# Mutating a minibinder against a TIR domain-containing protein

Target, a TIR domain-containing protein from Spirochaetota: MAIDQTLLLQAASLYREKDNQEYYPGSRLAKIPKRRIYISHSMESFRMVEGFIVLLQKAGIDAFFDWDSGDFTDEFRNDAMRDLKFRIAKSEVYIFLATENSIRSETCLKSLEFASIINRRVYIVQTVAGTKEFGFSSIHKFDLLTVERENSRSQRFGVKILEKERQNLWLPITNVSQL

Starting binder: SDEERAEIFAELVAYLKALAKKATDSGNKSERAEIIKILASILKSIASSDDDDDSKEIFDPAMDLLEELLAQL

A model of the two together, with the target as the first chain:
Amino acid sequence: MAIDQTLLLQAASLYREKDNQEYYPGSRLAKIPKRRIYISHSMESFRMVEGFIVLLQKAGIDAFFDWDSGDFTDEFRNDAMRDLKFRIAKSEVYIFLATENSIRSETCLKSLEFASIINRRVYIVQTVAGTKEFGFSSIHKFDLLTVERENSRSQRFGVKILEKERQNLWLPITNVSQL
Amino acid sequence: SDEERAEIFAELVAYLKALAKKATDSGNKSERAEIIKILASILKSIASSDDDDDSKEIFDPAMDLLEELLAQL
């Protein structure tokens, strides 16, 4: 199911950079890295990414969320694309946050293609603005991910995935290792 | 060591480049696809290092080869 963009924007106010750290707290002798999730998005959607991360955290997904809030319009665009591909290759999971602009973005589409070529775990997250749902016409070719409130009165959230070519069988996920 | 790891990956990339040339010269699309799969695994291994700056120096030549192979469609 598509995630309401209003929900993402509301959740963004809870985002804290200190809650999104690359390593578990520990001794200076050992750095234990968290599992990495790369989130691809269009530049104007950075607040929605912050909200999405908050919802994943509330759902118990304990990961480092790597995402790019930078603008690719400067003269270093080629270096930025290579850096983006390095970060995707470093990440165990790639998530494409589908919005009006991301589904039309050459950078985002090339990053999705790259993630697929190197055989990373790829998920599409559909979003909706009012009555307009964003995704691909070929959406059935992708694994999907969503986050939803567990019930109308709960403050708890749950992650669900839909494996490609399955008949709407959304499976609940309780931790990052299931992705 | 990081230097030994970098040398090993650089040698692997050079070897794959030679194999890719042979596959391209012979028109062997199946062999090219297999080289791409191996290269994808190598790219992920390179990127998994703790030192991003050192890893990027090895990553870029491997990416150049991947992009060359993909452009031969």

All structures and binding effects described here were computed, and none was measured.

## Design 1: L to M at position 43, L to E at position 66

Binder L43, in helix 2, grazed target A89 and I118, while L66, in helix 3, grazed target F114. Predicted affinity was far lower, and no reliable binding pose emerged. A charge beside F114 may have been costly, or the leucines may have supported the binder's fold. The starting binder remained the parent sequence.

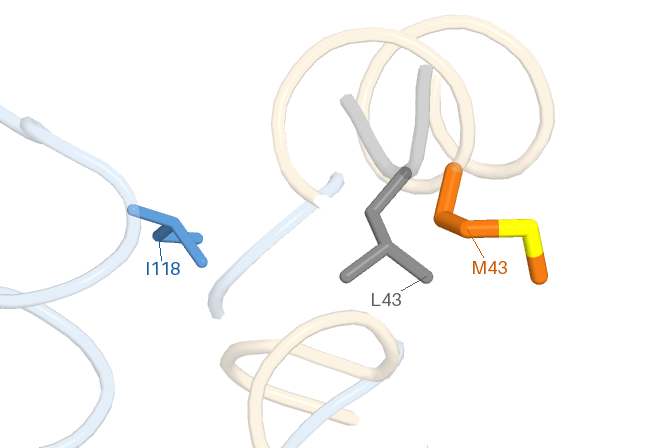
L to M at position 43 near target I118, overlaid on the parent's pose, with the old side chain gray, the new one orange and the target blue. Each close-up shows one of several predicted models, with close polar atoms joined by dashes; the text counts only contacts that most of the models share.

## Design 2: L to F at position 43, K to A at position 56, E to K at position 67

Binder L43 lay at the edge of target A89 and I118. In helix 3, K56 paired with target D83 and rested on F86, and E67 formed salt bridges with target R82 and K85. The mutations were predicted to destabilize the complex severely, leaving its arrangement uncertain. Lost salt bridges and a lysine facing two positive residues were plausible causes.

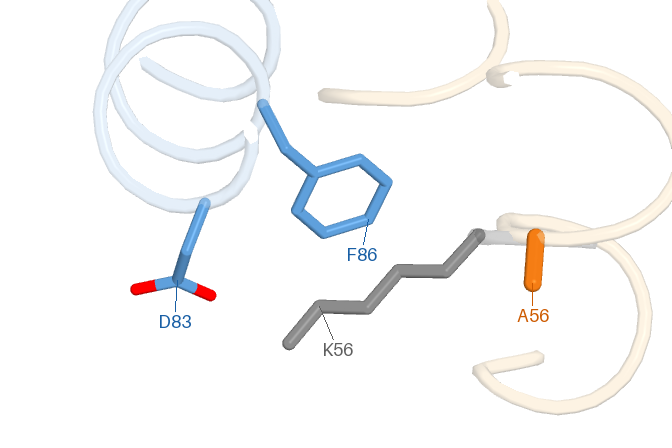
K to A at position 56, overlaid on the parent's pose, with target D83 and F86.

## Design 3: N to D at position 28, P to L at position 61

Neither binder N28, in a loop, nor P61, in helix 3, contacted the target consistently. The modelled interaction got much weaker. The new residues made no steady contacts either, but binder A47 and S49 lost their backbone hydrogen bonds to target K90, and D52 stopped packing on target F86. A change in the binder's shape may have been responsible.

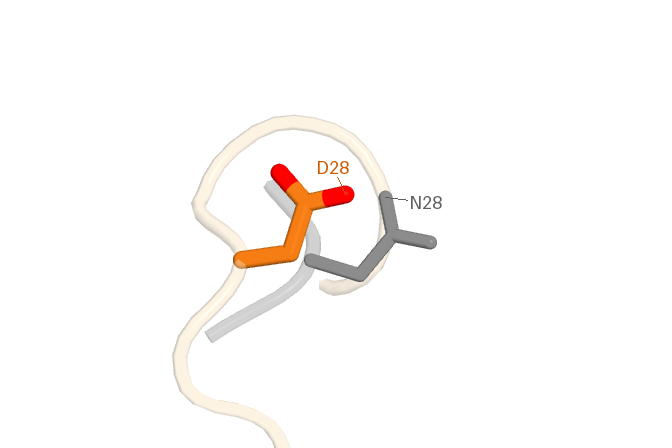
N to D at position 28, with no target residue close enough to draw.

## Design 4: D to E at position 64, E to K at position 67

Binder D64 formed a salt bridge with target R82, and E67 bridged to both R82 and K85. This design was expected to be a far weaker binder and had no trustworthy pose. Since position 64 kept its charge, the reversal at 67 was the likelier cause, though it was not tested alone.

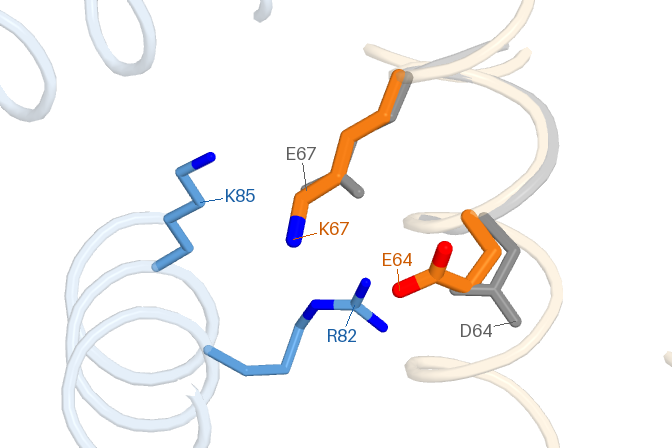
E to K at position 67 and D to E at position 64, overlaid on the parent's pose, with target R82 and K85.

## Design 5: S to T at position 41, K to V at position 44, S to A at position 55

In helix 2, binder S41 had no steady partner. K44 hydrogen-bonded to the backbone of target I118 and packed on I118 and R120, close to the arginine's positive charge. S55, in helix 3, touched target F86.

Predicted affinity was higher, and this became the parent sequence. V44 kept the packing without the hydrogen bond, A55 still touched F86, and T41 stayed free. Binder S49 lost its hydrogen bond to target K90. Relief of repulsion near R120, or alanine's preference for helices, may have outweighed the lost bonds.

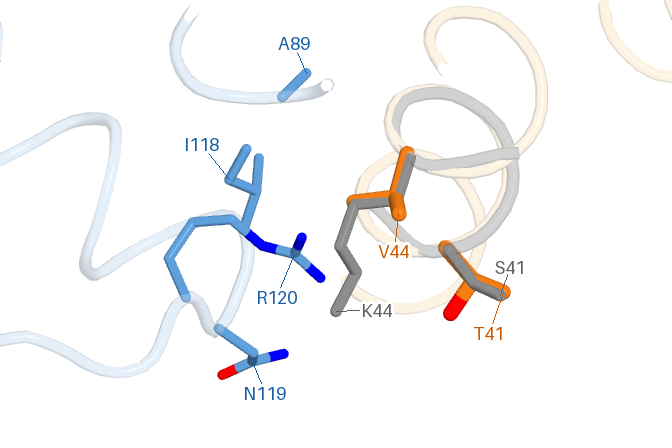
K to V at position 44 and S to T at position 41, with target A89, I118, N119 and R120.

## Design 6: D to T at position 52, K to T at position 56, D to V at position 64

Binder D52, K56 and D64, all in helix 3, formed salt bridges with target K90, D83 and R82, respectively. The first two also touched target F86. Replacing them made the modelled interaction far weaker.

Both threonines still met F86 and V64 brushed R82, but the salt bridges were gone, as were backbone hydrogen bonds from binder A47 to K90 and D60 to R82. Besides removing charge pairs, these beta-branched residues may have strained the helix.

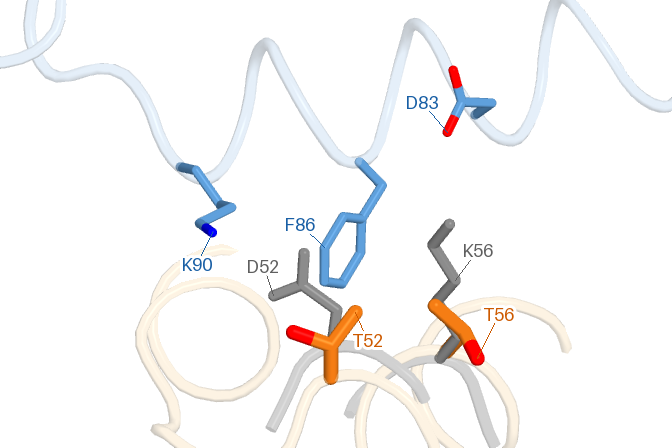
D to T at position 52 and K to T at position 56, with target D83, F86 and K90.

## Design 7: K to Q at position 56, L to M at position 70

Binder K56 engaged target D83 and F86, and L70, late in helix 3, lay against target I117. The pair of mutations was predicted to destabilize the complex. Q56 and M70 preserved the packing, but the salt bridge disappeared. Glutamine may have offered nothing in its place, or flexible methionine may have suited I117 less well.

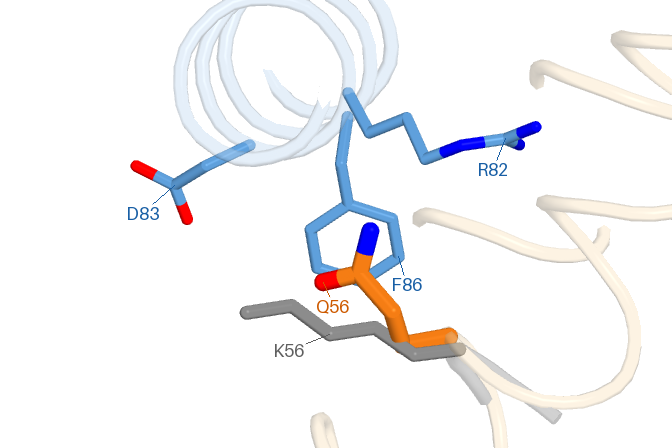
K to Q at position 56, with target R82, D83 and F86.

## Design 8: A to L at position 6, A to G at position 40

Binder A6, in helix 1, had no steady target contact, while A40, in helix 2, packed on target I118. The result was expected to be a stronger binder and became the parent sequence.

L6 remained off the interface and G40 only skimmed I118. Binder S49 regained its backbone hydrogen bond to target K90, and M63 gained packing on target K85. Removing a methyl group may have let the helices settle differently, although a contribution from L6 could not be excluded.

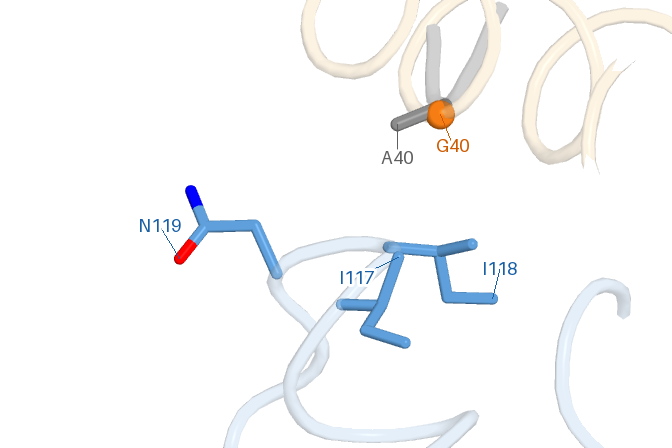
A to G at position 40, with target I117, I118 and N119.

## Design 9: D to E at position 52, K to R at position 56, D to K at position 64

Binder D52, K56 and D64 paired with target K90, D83 and R82, respectively. Predicted affinity fell. E52 and R56 kept their salt bridges and packing on target F86, but K64 had no steady partner. Binder D60 also lost its backbone hydrogen bond to R82, and M63 its packing there, suggesting that the reversed charge disturbed this arginine.

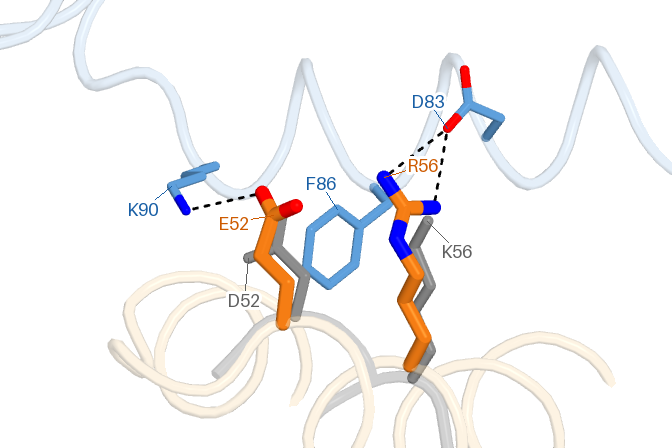
K to R at position 56 and D to E at position 52, with target D83, F86 and K90.

## Design 10: A to E at position 47, F to L at position 59

Binder A47, in helix 2, nestled against target F86, A89 and K90, with a backbone hydrogen bond to K90. F59, in helix 3, spanned target R82, K85, F86 and A89. Predicted affinity dropped sharply, and the binder could not be placed with confidence. Glutamate was probably too large and polar for that site, and leucine may have covered less surface than the ring.

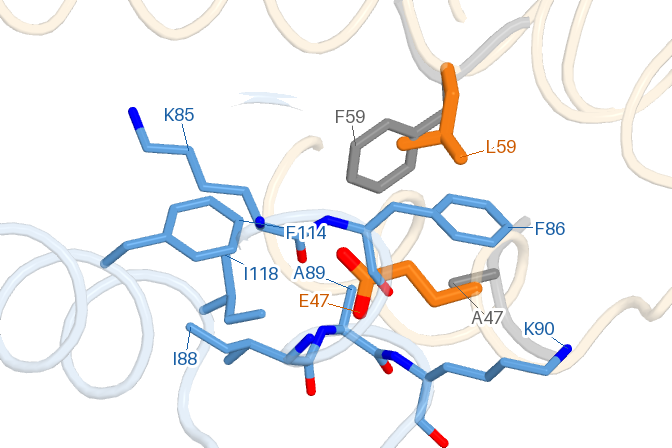
A to E at position 47 and F to L at position 59, overlaid on the parent's pose, with target K85, F86, I88, A89, K90, F114 and I118.

## Design 11: R to Q at position 32, K to Y at position 56

Binder R32, in helix 2, lacked a steady target partner, and K56 contacted target D83 and F86. The modelled interaction was essentially unchanged, so the parent sequence stayed. Q32 remained free, while Y56 packed on target R82 and F86, perhaps offsetting the lost salt bridge.

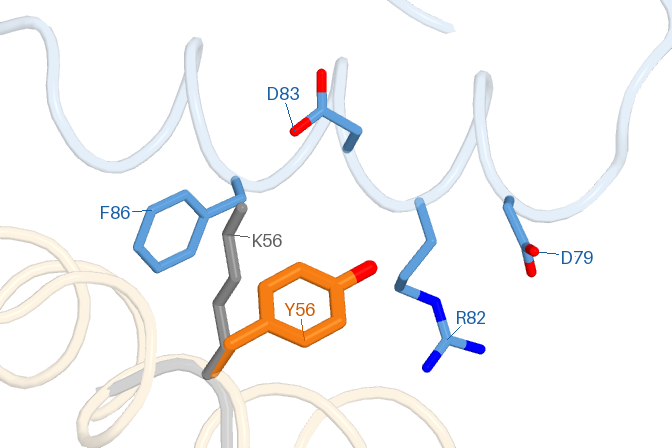
K to Y at position 56, with target D79, R82, D83 and F86.

## Design 12: L to Q at position 19, S to A at position 26, K to Y at position 56

Binder L19 and S26, in helix 1, were off the interface, and K56 held its salt bridge to target D83. Predicted affinity stayed about level. Q19 and A26 made no steady contacts. Y56 packed on target R82 and F86 and hydrogen-bonded to the D83 backbone, apparently another even trade.

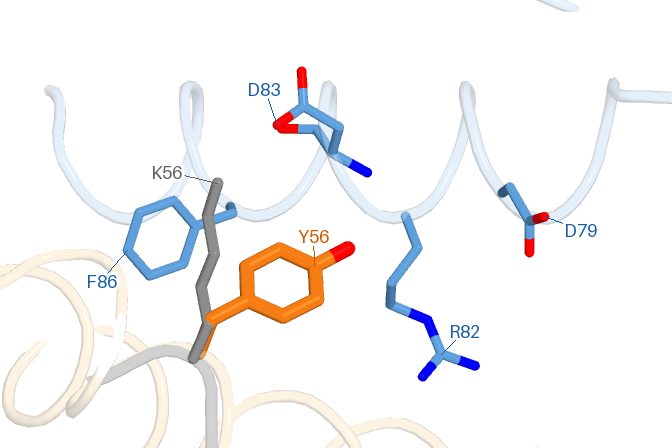
K to Y at position 56, beside target D79, R82, D83 and F86.

## Design 13: V to S at position 13, K to R at position 37, K to Y at position 56

Binder V13, in helix 1, and K37, in helix 2, had no lasting target contacts, whereas K56 met target D83 and F86. This design was expected to be a weaker binder. Y56 packed on target R82, D83 and F86 and bonded to the D83 backbone, while S13 and R37 stayed clear. The contacts did not explain the decline; serine may have loosened the binder's fold.

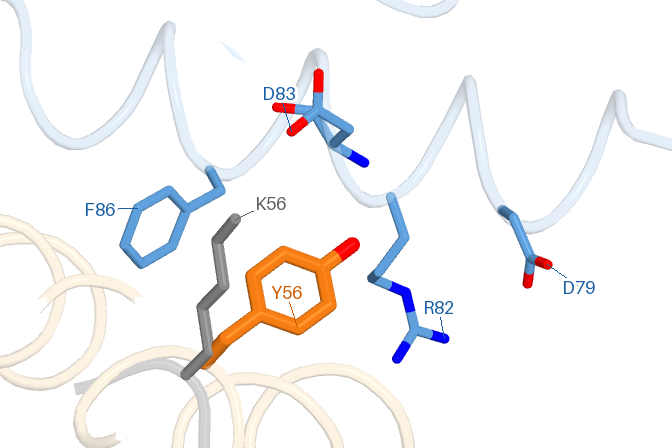
K to Y at position 56, near target D79, R82, D83 and F86.

## Design 14: K to Y at position 56, E to R at position 57

Binder K56 touched target D83 and F86, but its neighbour E57 had no steady partner. The mutations were predicted to leave the complex about as stable as before. Y56 again lay on target R82 and F86. R57 did not engage the target, which may explain why this charge reversal was tolerated.

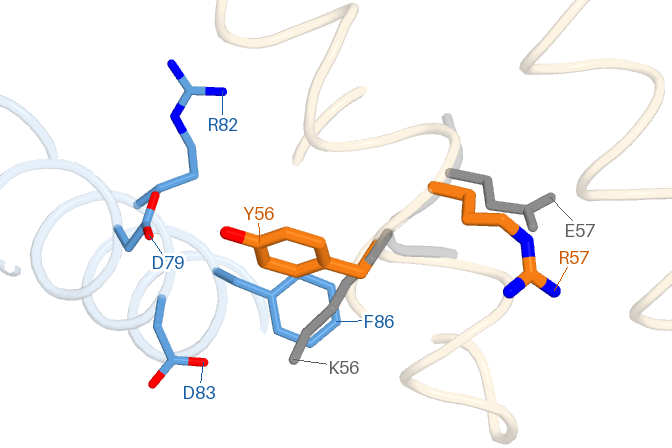
K to Y at position 56 and E to R at position 57, with target D79, R82, D83 and F86.

## Design 15: S to R at position 49, A to K at position 55, E to R at position 67

Binder S49, in a loop, made a backbone hydrogen bond to target K90, A55 touched target F86, and E67 paired with target R82 and K85. The modelled interaction became much weaker, with no dependable pose. Three new positive side chains were probably repelled by this basic surface, and K55 may have crowded F86.

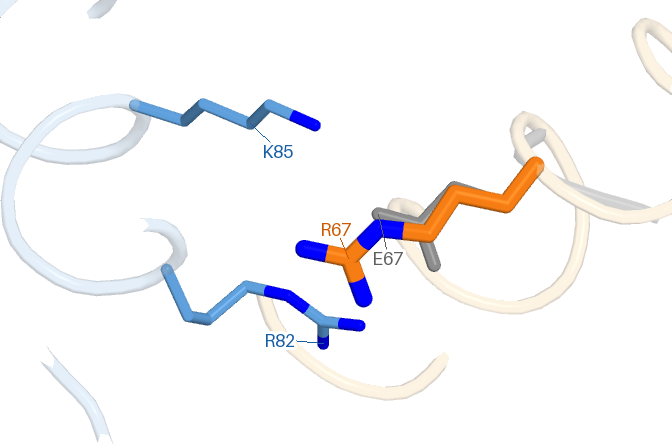
E to R at position 67, overlaid on the parent's pose, with target R82 and K85.

## The final sequence

Design 8 was the best overall, with a confidently modelled interface and higher predicted affinity than the start. It carried A to L at position 6, A to G at position 40, S to T at position 41, K to V at position 44 and S to A at position 55.

Final binder: SDEERLEIFAELVAYLKALAKKATDSGNKSERAEIIKILGTILVSIASSDDDDDAKEIFDPAMDLLEELLAQL

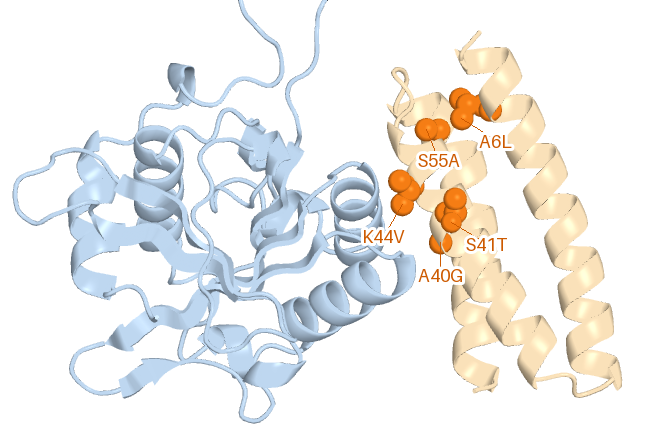
The final complex, with the target pale blue, the binder pale orange and side chains that differ from the start as orange spheres.

## What the target wants from a binder

The predictions favored acidic residues facing the target's basic ones: binder D60, D64 and E67 around target R82 and K85, and D52 opposite target K90. Binder position 56 suited lysine, paired with target D83, or about equally tyrosine, packed on target R82 and F86.

They also favored a nonpolar centre, with small A47 and A55 and aromatic F59 around target F86. Beside these, binder M63 covered target F114, L70 met target I117, and uncharged V44 lay on target I118 and R120, with G40 leaving room nearby.

Mutations were always combined, so these preferences remain inferences. The predictions argued against positive charge at binder positions 64 and 67, stripping several salt bridges at once, and bulky charged residues at 47 or 55. They also suggested caution in replacing binder L43, L66 or P61, despite their slight or absent target contacts.